The starting design is a 70-residue minibinder that lays two helices against an EthD domain-containing protein from Mycolicibacterium.

Target: MFIRKRPELSREAFIEYYETRHIQLIGRLVGGRPKVYRRHYAIGDDALVRRLAVARGDQVVADVAAVTELTFERYDEVEAMVDRMLTAGVLQQVLDDEARFIAPGGISWLMAAPD

Starting design: HHRSEEDSREAEELEAQLRELDRRIVELARQLKNASSPEERREIADELDAVMAAFVRVADRLERAQARSQ

In silico complex, binder last:
């Protein structure tokens, strides 16, 4: 998952809310036992990355505040997590909490193979 | 549309409110991590939820005020 925070929210407030409230809400409502559930918080406007990208003619990703890694051992565990997330009462509560600290449309999802 | 003095003052006030709410979010989240009792955790979490809701409302109001003033 690639996550864009609300622009008015500081990086520190975004991290603290994610780590203290949001991950606990997900654990209560969605559950599951992922092999990995890890947040990687972006360092905005990093001088080293900017230097590298300019020299190469590449772009710097500027609007992603976190990359969240969620990995399961088996595909059926992913299916079960998705089914729980899409339960109507669960989904609405998750979306309502995400709207507090994540920009509208601010989550981009990617499926990756284990290897 | 040109920015009026009233719209500029409103935006400044809303931005100041957002900075205060942001600071409060960080403080409450840190208190929640350090809380030792279930009752204390529940009280802090309820306050954090309320502050987040207020932040969202003020942020949305600021966005609308900026759209009016360009």
């Amino acid at each position: 998952m690639f996550i864009r925070k609300r622009p008015e929210l500081s990086r520190e407030a975004f991290i603290e809310y994610y780590e203290t409230r949001h991950i606990q809400l997900i654990g209560r409502l969605v559950g599951g036992r992922p092999k990995v559930y890890r947040r990687h918080y972006a360092i905005g406007d990093d001088a080293l990355v900017r230097r590298l990208a300019v020299a190469r003619g590449d772009q710097v990703v500027a609007d992603v505040a976190a990359v969240t890694e969620l990995t399961f051992e088996r595909y059926d565990e992913v299916e079960a997590m998705v089914d729980r997330m899409l339960t109507a009462g669960v989904l609405q509560q998750v979306l309502d909490d995400e709207a507090r600290f994540i920009a509208p449309g601010g989550i981009s999802w990617l499926m990756a193979a284990p290897d | 549309h040109h920015r009026s003095e009233e719209d500029s003052r409103e935006a400044e006030e809303l931005e100041a409110q957002l900075r205060e709410l942001d600071r409060r979010i960080v403080e409450l989240a840190r208190q929640l991590k350090n809380a030792s009792s279930p009752e204390e955790r529940r009280e802090i979490a309820d306050e954090l939820d309320a502050v987040m809701a207020a932040f969202v409302r003020v942020a949305d109001r600021l966005e609308r005020a900026q759209a009016r003033s360009q």

No experiment stands behind these structures or binding outcomes; all are predictions.

The binder's first helix follows target residues E8 to R21, with binder D22 hydrogen-bonding to target S10, and binder R30 and K33 meeting the target's acidic E12 and E16. On the second helix, binder M52 rests on target Y17, R100 and F101, while binder D49 and D60 pair with target arginines. Every substitution is made in the binder, on the incumbent, meaning the best design so far.

## Design 1: R30K

R30K is predicted to match the incumbent. Arginine on the first helix forms salt bridges with target E12 and E16; lysine keeps the E12 bridge and only rests against E16. Retaining a positive charge may be enough here. R30 stays.

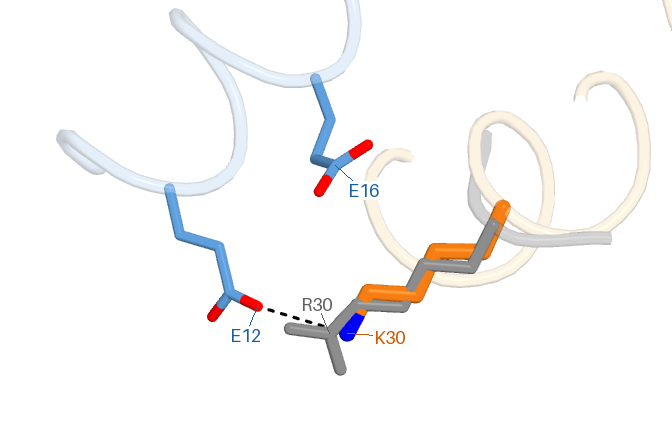
R30K near target E12 and E16, with the old side chain gray, the new one orange and target residues blue. Dashes in these pictures mark polar contacts in a single prediction; a bond that most other predictions lack is treated as absent in the text.

## Design 2: V26K+L48I

With V26K+L48I, the binder is expected to hold the target less firmly. Binder V26 sits against target E12 and A13, and binder L48 against Y17 and R21. The variant cannot be placed reliably, so its contacts are unknown. A long, charged lysine may fit poorly over A13, but either substitution could be responsible.

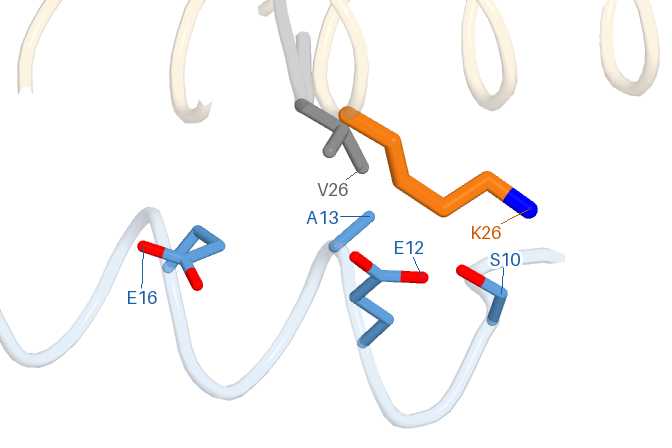
V26K with target S10, E12, A13 and E16.

## Design 3: L18Q+D22F+A59R

Carrying L18Q+D22F+A59R, the binder is predicted to bind far worse than the incumbent. Binder L18 and A59 originally flank target E8, and D22 hydrogen-bonds to the side chain and backbone of target S10. No dependable placement emerges. Phenylalanine cannot make those hydrogen bonds, a plausible cost, though its effect is not isolated.

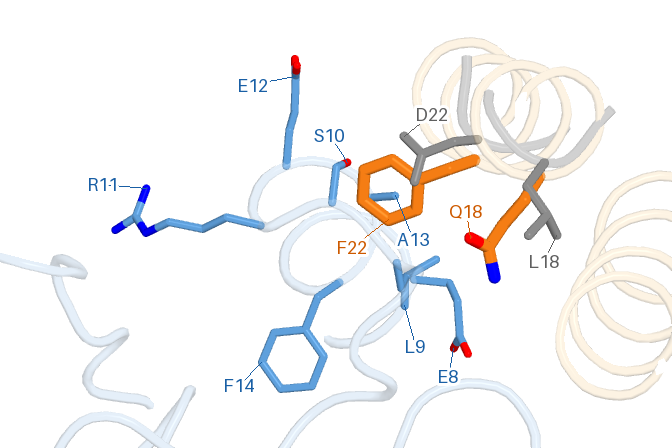
D22F and L18Q beside target E8 through F14, with the variant laid onto the earlier design's pose.

## Design 4: I25N+K33D+V56I

I25N+K33D+V56I underperforms the incumbent by a wide predicted margin, and its position on the target is uncertain. Binder I25 touches target A13, K33 pairs with E16, and V56 meets R6 and R100. Aspartate at 33 would turn attraction to E16 into repulsion, although the other substitutions may also hurt.

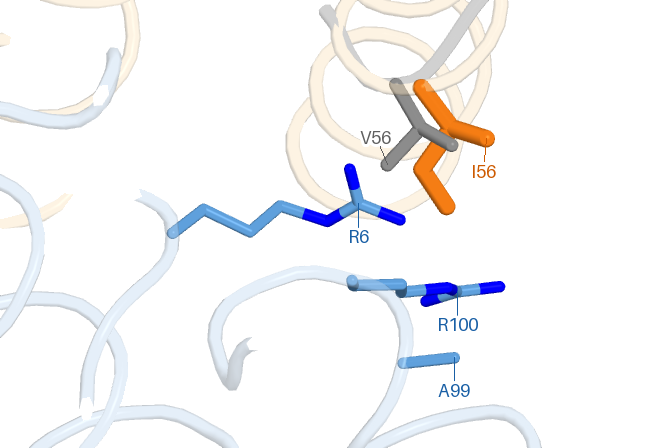
V56I near target R6, A99 and R100, superimposed on the earlier design's pose.

## Design 5: L18F+D49P

With L18F+D49P, the modelled hold on the target is much weaker, and no trustworthy pose appears. Phenylalanine enlarges the binder residue beside target E8. Proline removes the charge that pairs with target R21 and R100 and, lacking a backbone amide hydrogen, may disrupt the second helix.

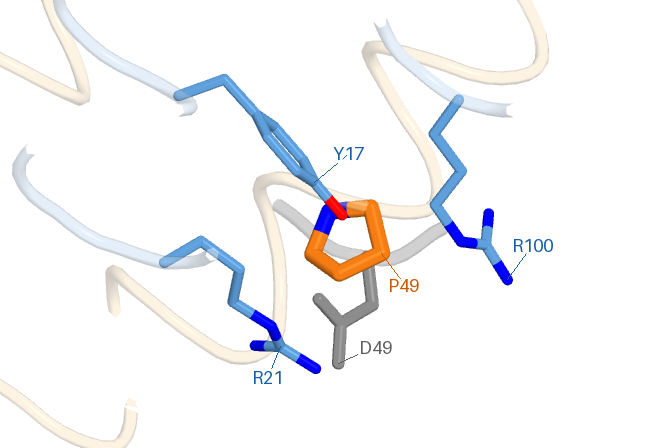
D49P with target Y17, R21 and R100.

## Design 6: V26T+L32K

Carrying V26T+L32K, the binder is expected to bind far worse, with no clear docking position. Threonine adds a hydroxyl where binder V26 meets target E12 and A13. Lysine brings positive charge where binder L32 lies against the target's positive R21. Either could spoil a contact made by a nonpolar side chain.

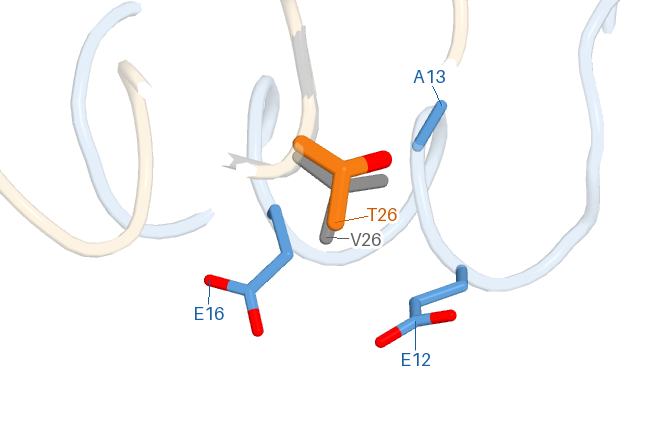
V26T near target E12, A13 and E16, overlaid on the earlier design's pose.

## Design 7: L18H+V26T+A59Y

L18H+V26T+A59Y is predicted to fall well short of the incumbent, and its contacts cannot be trusted. Rings replace binder L18 and A59 around target E8, where they might cause crowding. V26T again accompanies a large loss, which is suggestive but does not establish it as the cause.

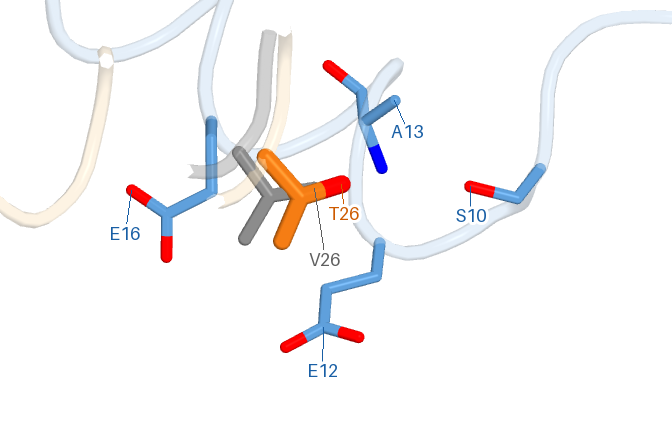
V26T with target S10, E12, A13 and E16.

## Design 8: D22N+F55D

With D22N+F55D, the binder is modelled as holding the target less firmly. Binder N22 hydrogen-bonds to the backbone of target E8 and S10 but loses the bond to the S10 side chain. Binder D55 gains a salt bridge with target R6, giving up the phenylalanine's packing on E8 and L9. The new charge pair apparently cannot repay these losses.

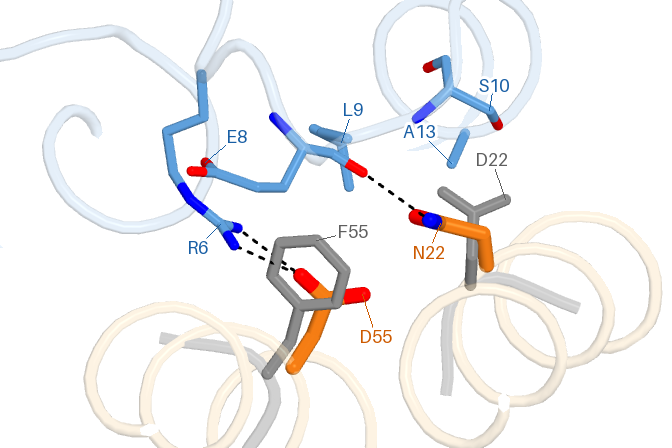
D22N and F55D among target R6, E8, L9, S10 and A13.

## Design 9: L48V+L62Y

Carrying L48V+L62Y, the binder is predicted to bind better than the incumbent. Binder V48 keeps the leucine's contacts with target Y17 and R21. Binder L62 has no steady partner, whereas Y62 reaches target E8. Meanwhile binder A59 eases off E8, and binder E63 comes close to that like charge. The added aromatic contact may explain the gain, though it is not tested alone. Both substitutions are carried forward.

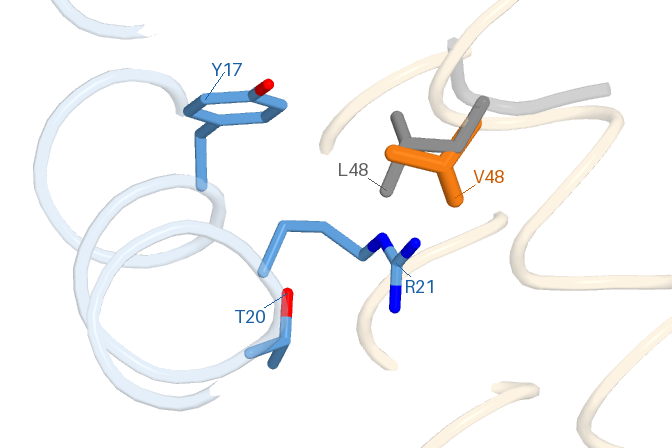
L48V with target Y17, T20 and R21.

## Design 10: M52L+Y62Q

M52L+Y62Q greatly underperforms the new incumbent in the prediction and finds no convincing pose. Binder M52 nestles among target L9, Y17, R100 and F101, where branched leucine may fit less well than flexible methionine. Glutamine at 62 also removes the ring against target E8, so the causes cannot be separated.

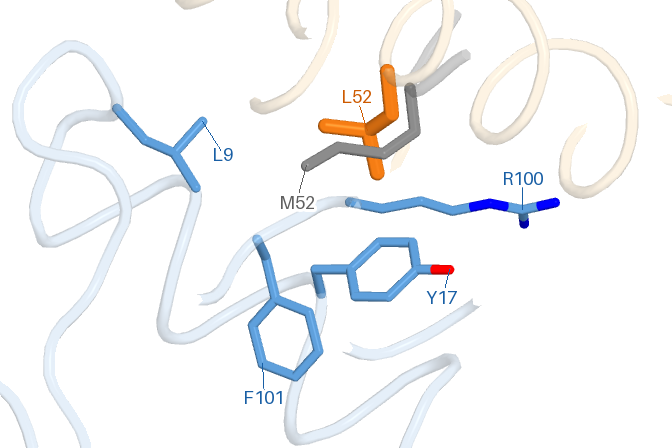
M52L among target L9, Y17, R100 and F101.

## Design 11: A59S

With A59S, the binder is expected to hold the target about as firmly. Alanine and serine both merely graze target R6 and E8, so the hydroxyl seems to add little. A59 stays.

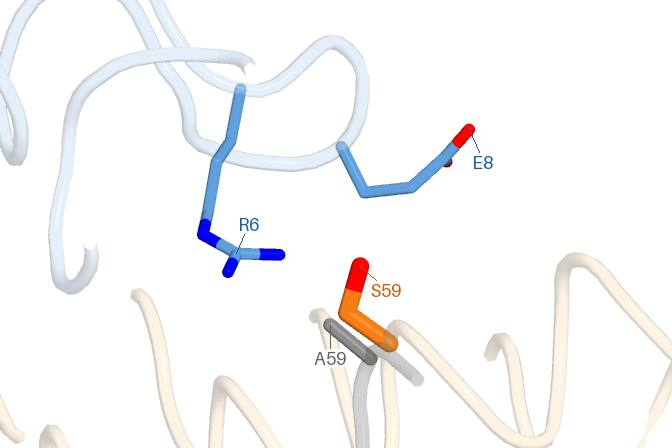
A59S beside target R6 and E8.

## Design 12: K33R+D49P+D60E

Carrying K33R+D49P+D60E, the binder is predicted to bind far worse, and its placement is unresolved. K33R and D60E preserve the charges that face target E16 and R6. That leaves proline as the main suspect, since it again costs the pairing with target R21 and R100 and may bend the helix.

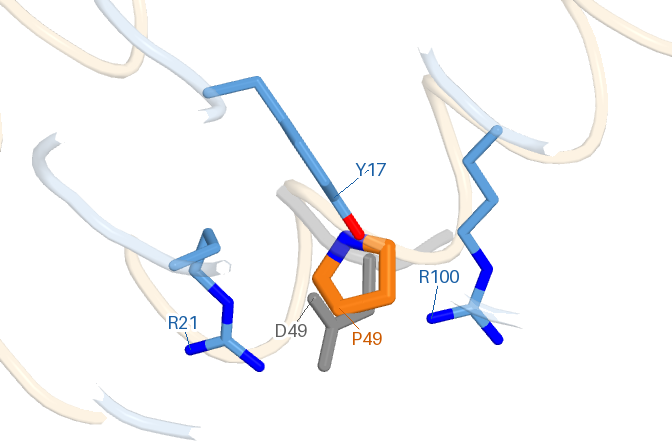
D49P near target Y17, R21 and R100.

## Design 13: V48L+E63R

V48L+E63R roughly matches the incumbent in predicted binding. Either residue at binder position 48 contacts target Y17 and R21. Binder R63 replaces repulsion from target E8 with a salt bridge, but approaches the positive R6, so the effects may cancel. Elsewhere, binder R30 regains target E12 and A59 regains E8, while M52 loses F101. The incumbent stands.

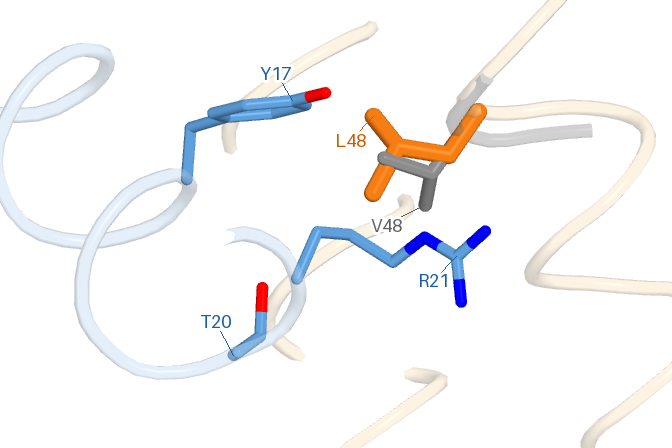
V48L with target Y17, T20 and R21.

## Design 14: D22S+F55H+Y62F

With D22S+F55H+Y62F, the computed hold on the target weakens. Binder S22 keeps only the backbone hydrogen bond to target S10. H55 retains packing on target E8 and L9 and adds hydrogen bonds to R6 and the E8 backbone, while F62 still touches E8. However, binder A45, V56 and D60 lose target R21, R100 and R6, respectively. These scattered losses may outweigh the new bonds.

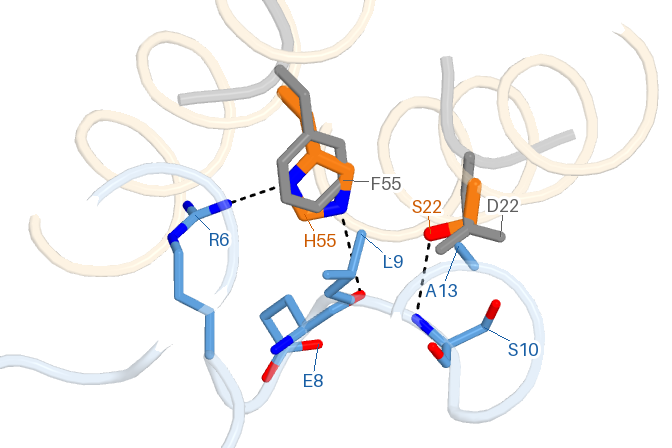
D22S and F55H among target R6, E8, L9, S10 and A13.

## Design 15: V26A+F55N+E63Q

Carrying V26A+F55N+E63Q, the binder is expected to bind far worse, and no reliable complex emerges. Glutamine removes a negative charge near target E8, but the other substitutions shrink the side chains covering target E12 and A13, and E8 and L9. Lost packing is a plausible explanation.

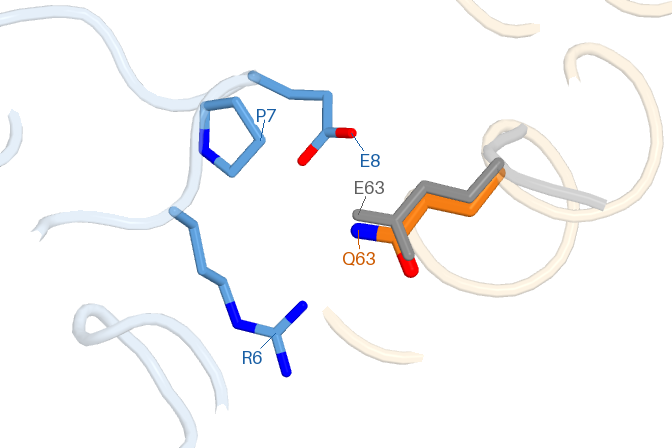
E63Q near target R6, P7 and E8, laid onto the earlier design's pose.

## Design 16: S4T+I25V+E63Q

S4T+I25V+E63Q is predicted to outperform the incumbent. Binder position 4 has no steady contact before or after, and V25 only brushes target A13, which isoleucine packed against. Binder Q63 hydrogen-bonds to target E8, replacing a like-charge encounter. Binder R30 also regains target E12, while M52 loses F101. Relief of repulsion is a likely contributor, though not isolated, and it suggests that design 15 suffered from its other substitutions. All three are carried forward.

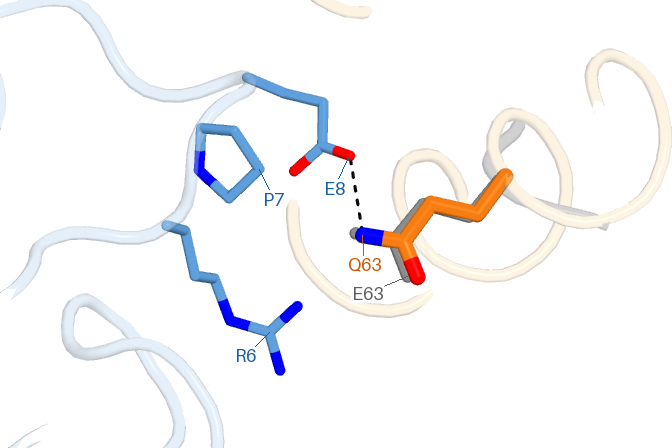
E63Q with target R6, P7 and E8.

## Design 17: V56A

With V56A, the binder is predicted to hold the target more firmly. Valine touches target R6 and R100, alanine only R100. Binder M52, a helical turn away, regains target L9 and F101, although binder K33 loses T20 and D49 loses its bridge to R100. The smaller side chain may let the helix settle better around M52, and alanine also favors helices. V56A joins the incumbent.

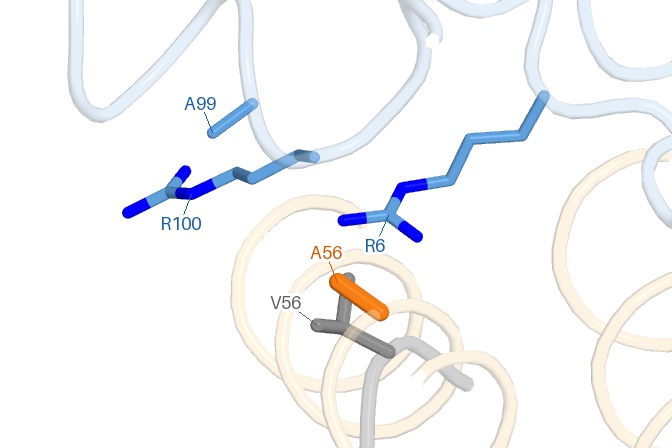
V56A near target R6, A99 and R100.

## Design 18: D7N+A59S

Carrying D7N+A59S, the binder is expected to bind much like the incumbent. Binder position 7 has no steady target contact either way. S59 now hydrogen-bonds to target R6 and E8, which alanine scarcely reaches, yet these contacts bring no clear benefit. Neither substitution is kept.

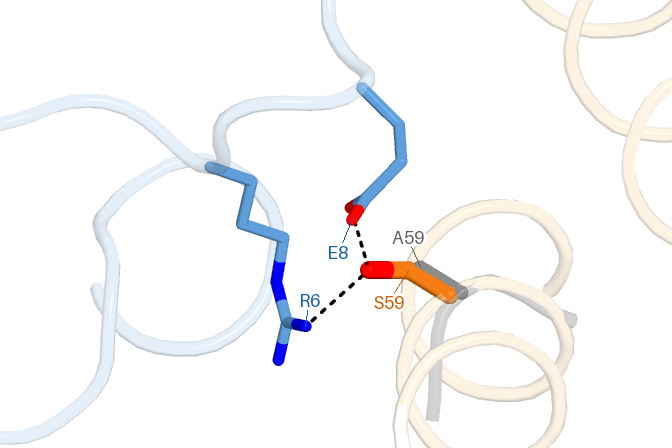
A59S beside target R6 and E8.

## What the target wants

The best overall is design 17, which carries S4T+I25V+L48V+V56A+L62Y+E63Q. It has a confidently modelled interface and is predicted to bind far better than the starting design.

Final design: HHRTEEDSREAEELEAQLRELDRRVVELARQLKNASSPEERREIADEVDAVMAAFARVADRYQRAQARSQ

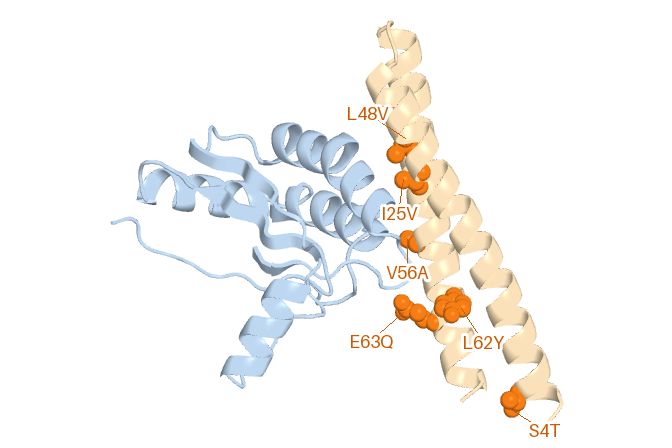
The final complex, with the target pale blue, the binder pale orange and side chains that differ from the start as orange spheres.

The predictions favor nonpolar packing along both binder helices: V26 over target E12 and A13, valine or leucine at 48 against Y17 and R21, M52 among L9, Y17, R100 and F101, and F55 over E8 and L9. Between the ends of this surface, binder position 56 does better with alanine than valine, the only gain traced to a single substitution.

They also favor polar partners suited to each patch: binder D22 for target S10, positive side chains at 30 and 33 for E12 and E16, and aspartates at 49 and 60 for R21 and R6. Around target E8, the preferred arrangement keeps binder L18, a small residue at 59, tyrosine at 62 and neutral glutamine at 63.

The predictions argue against proline within the second helix, like charges facing each other, and trading nonpolar packing for new polar contacts. These cautions come from combined substitutions, so the cost of each remains an inference.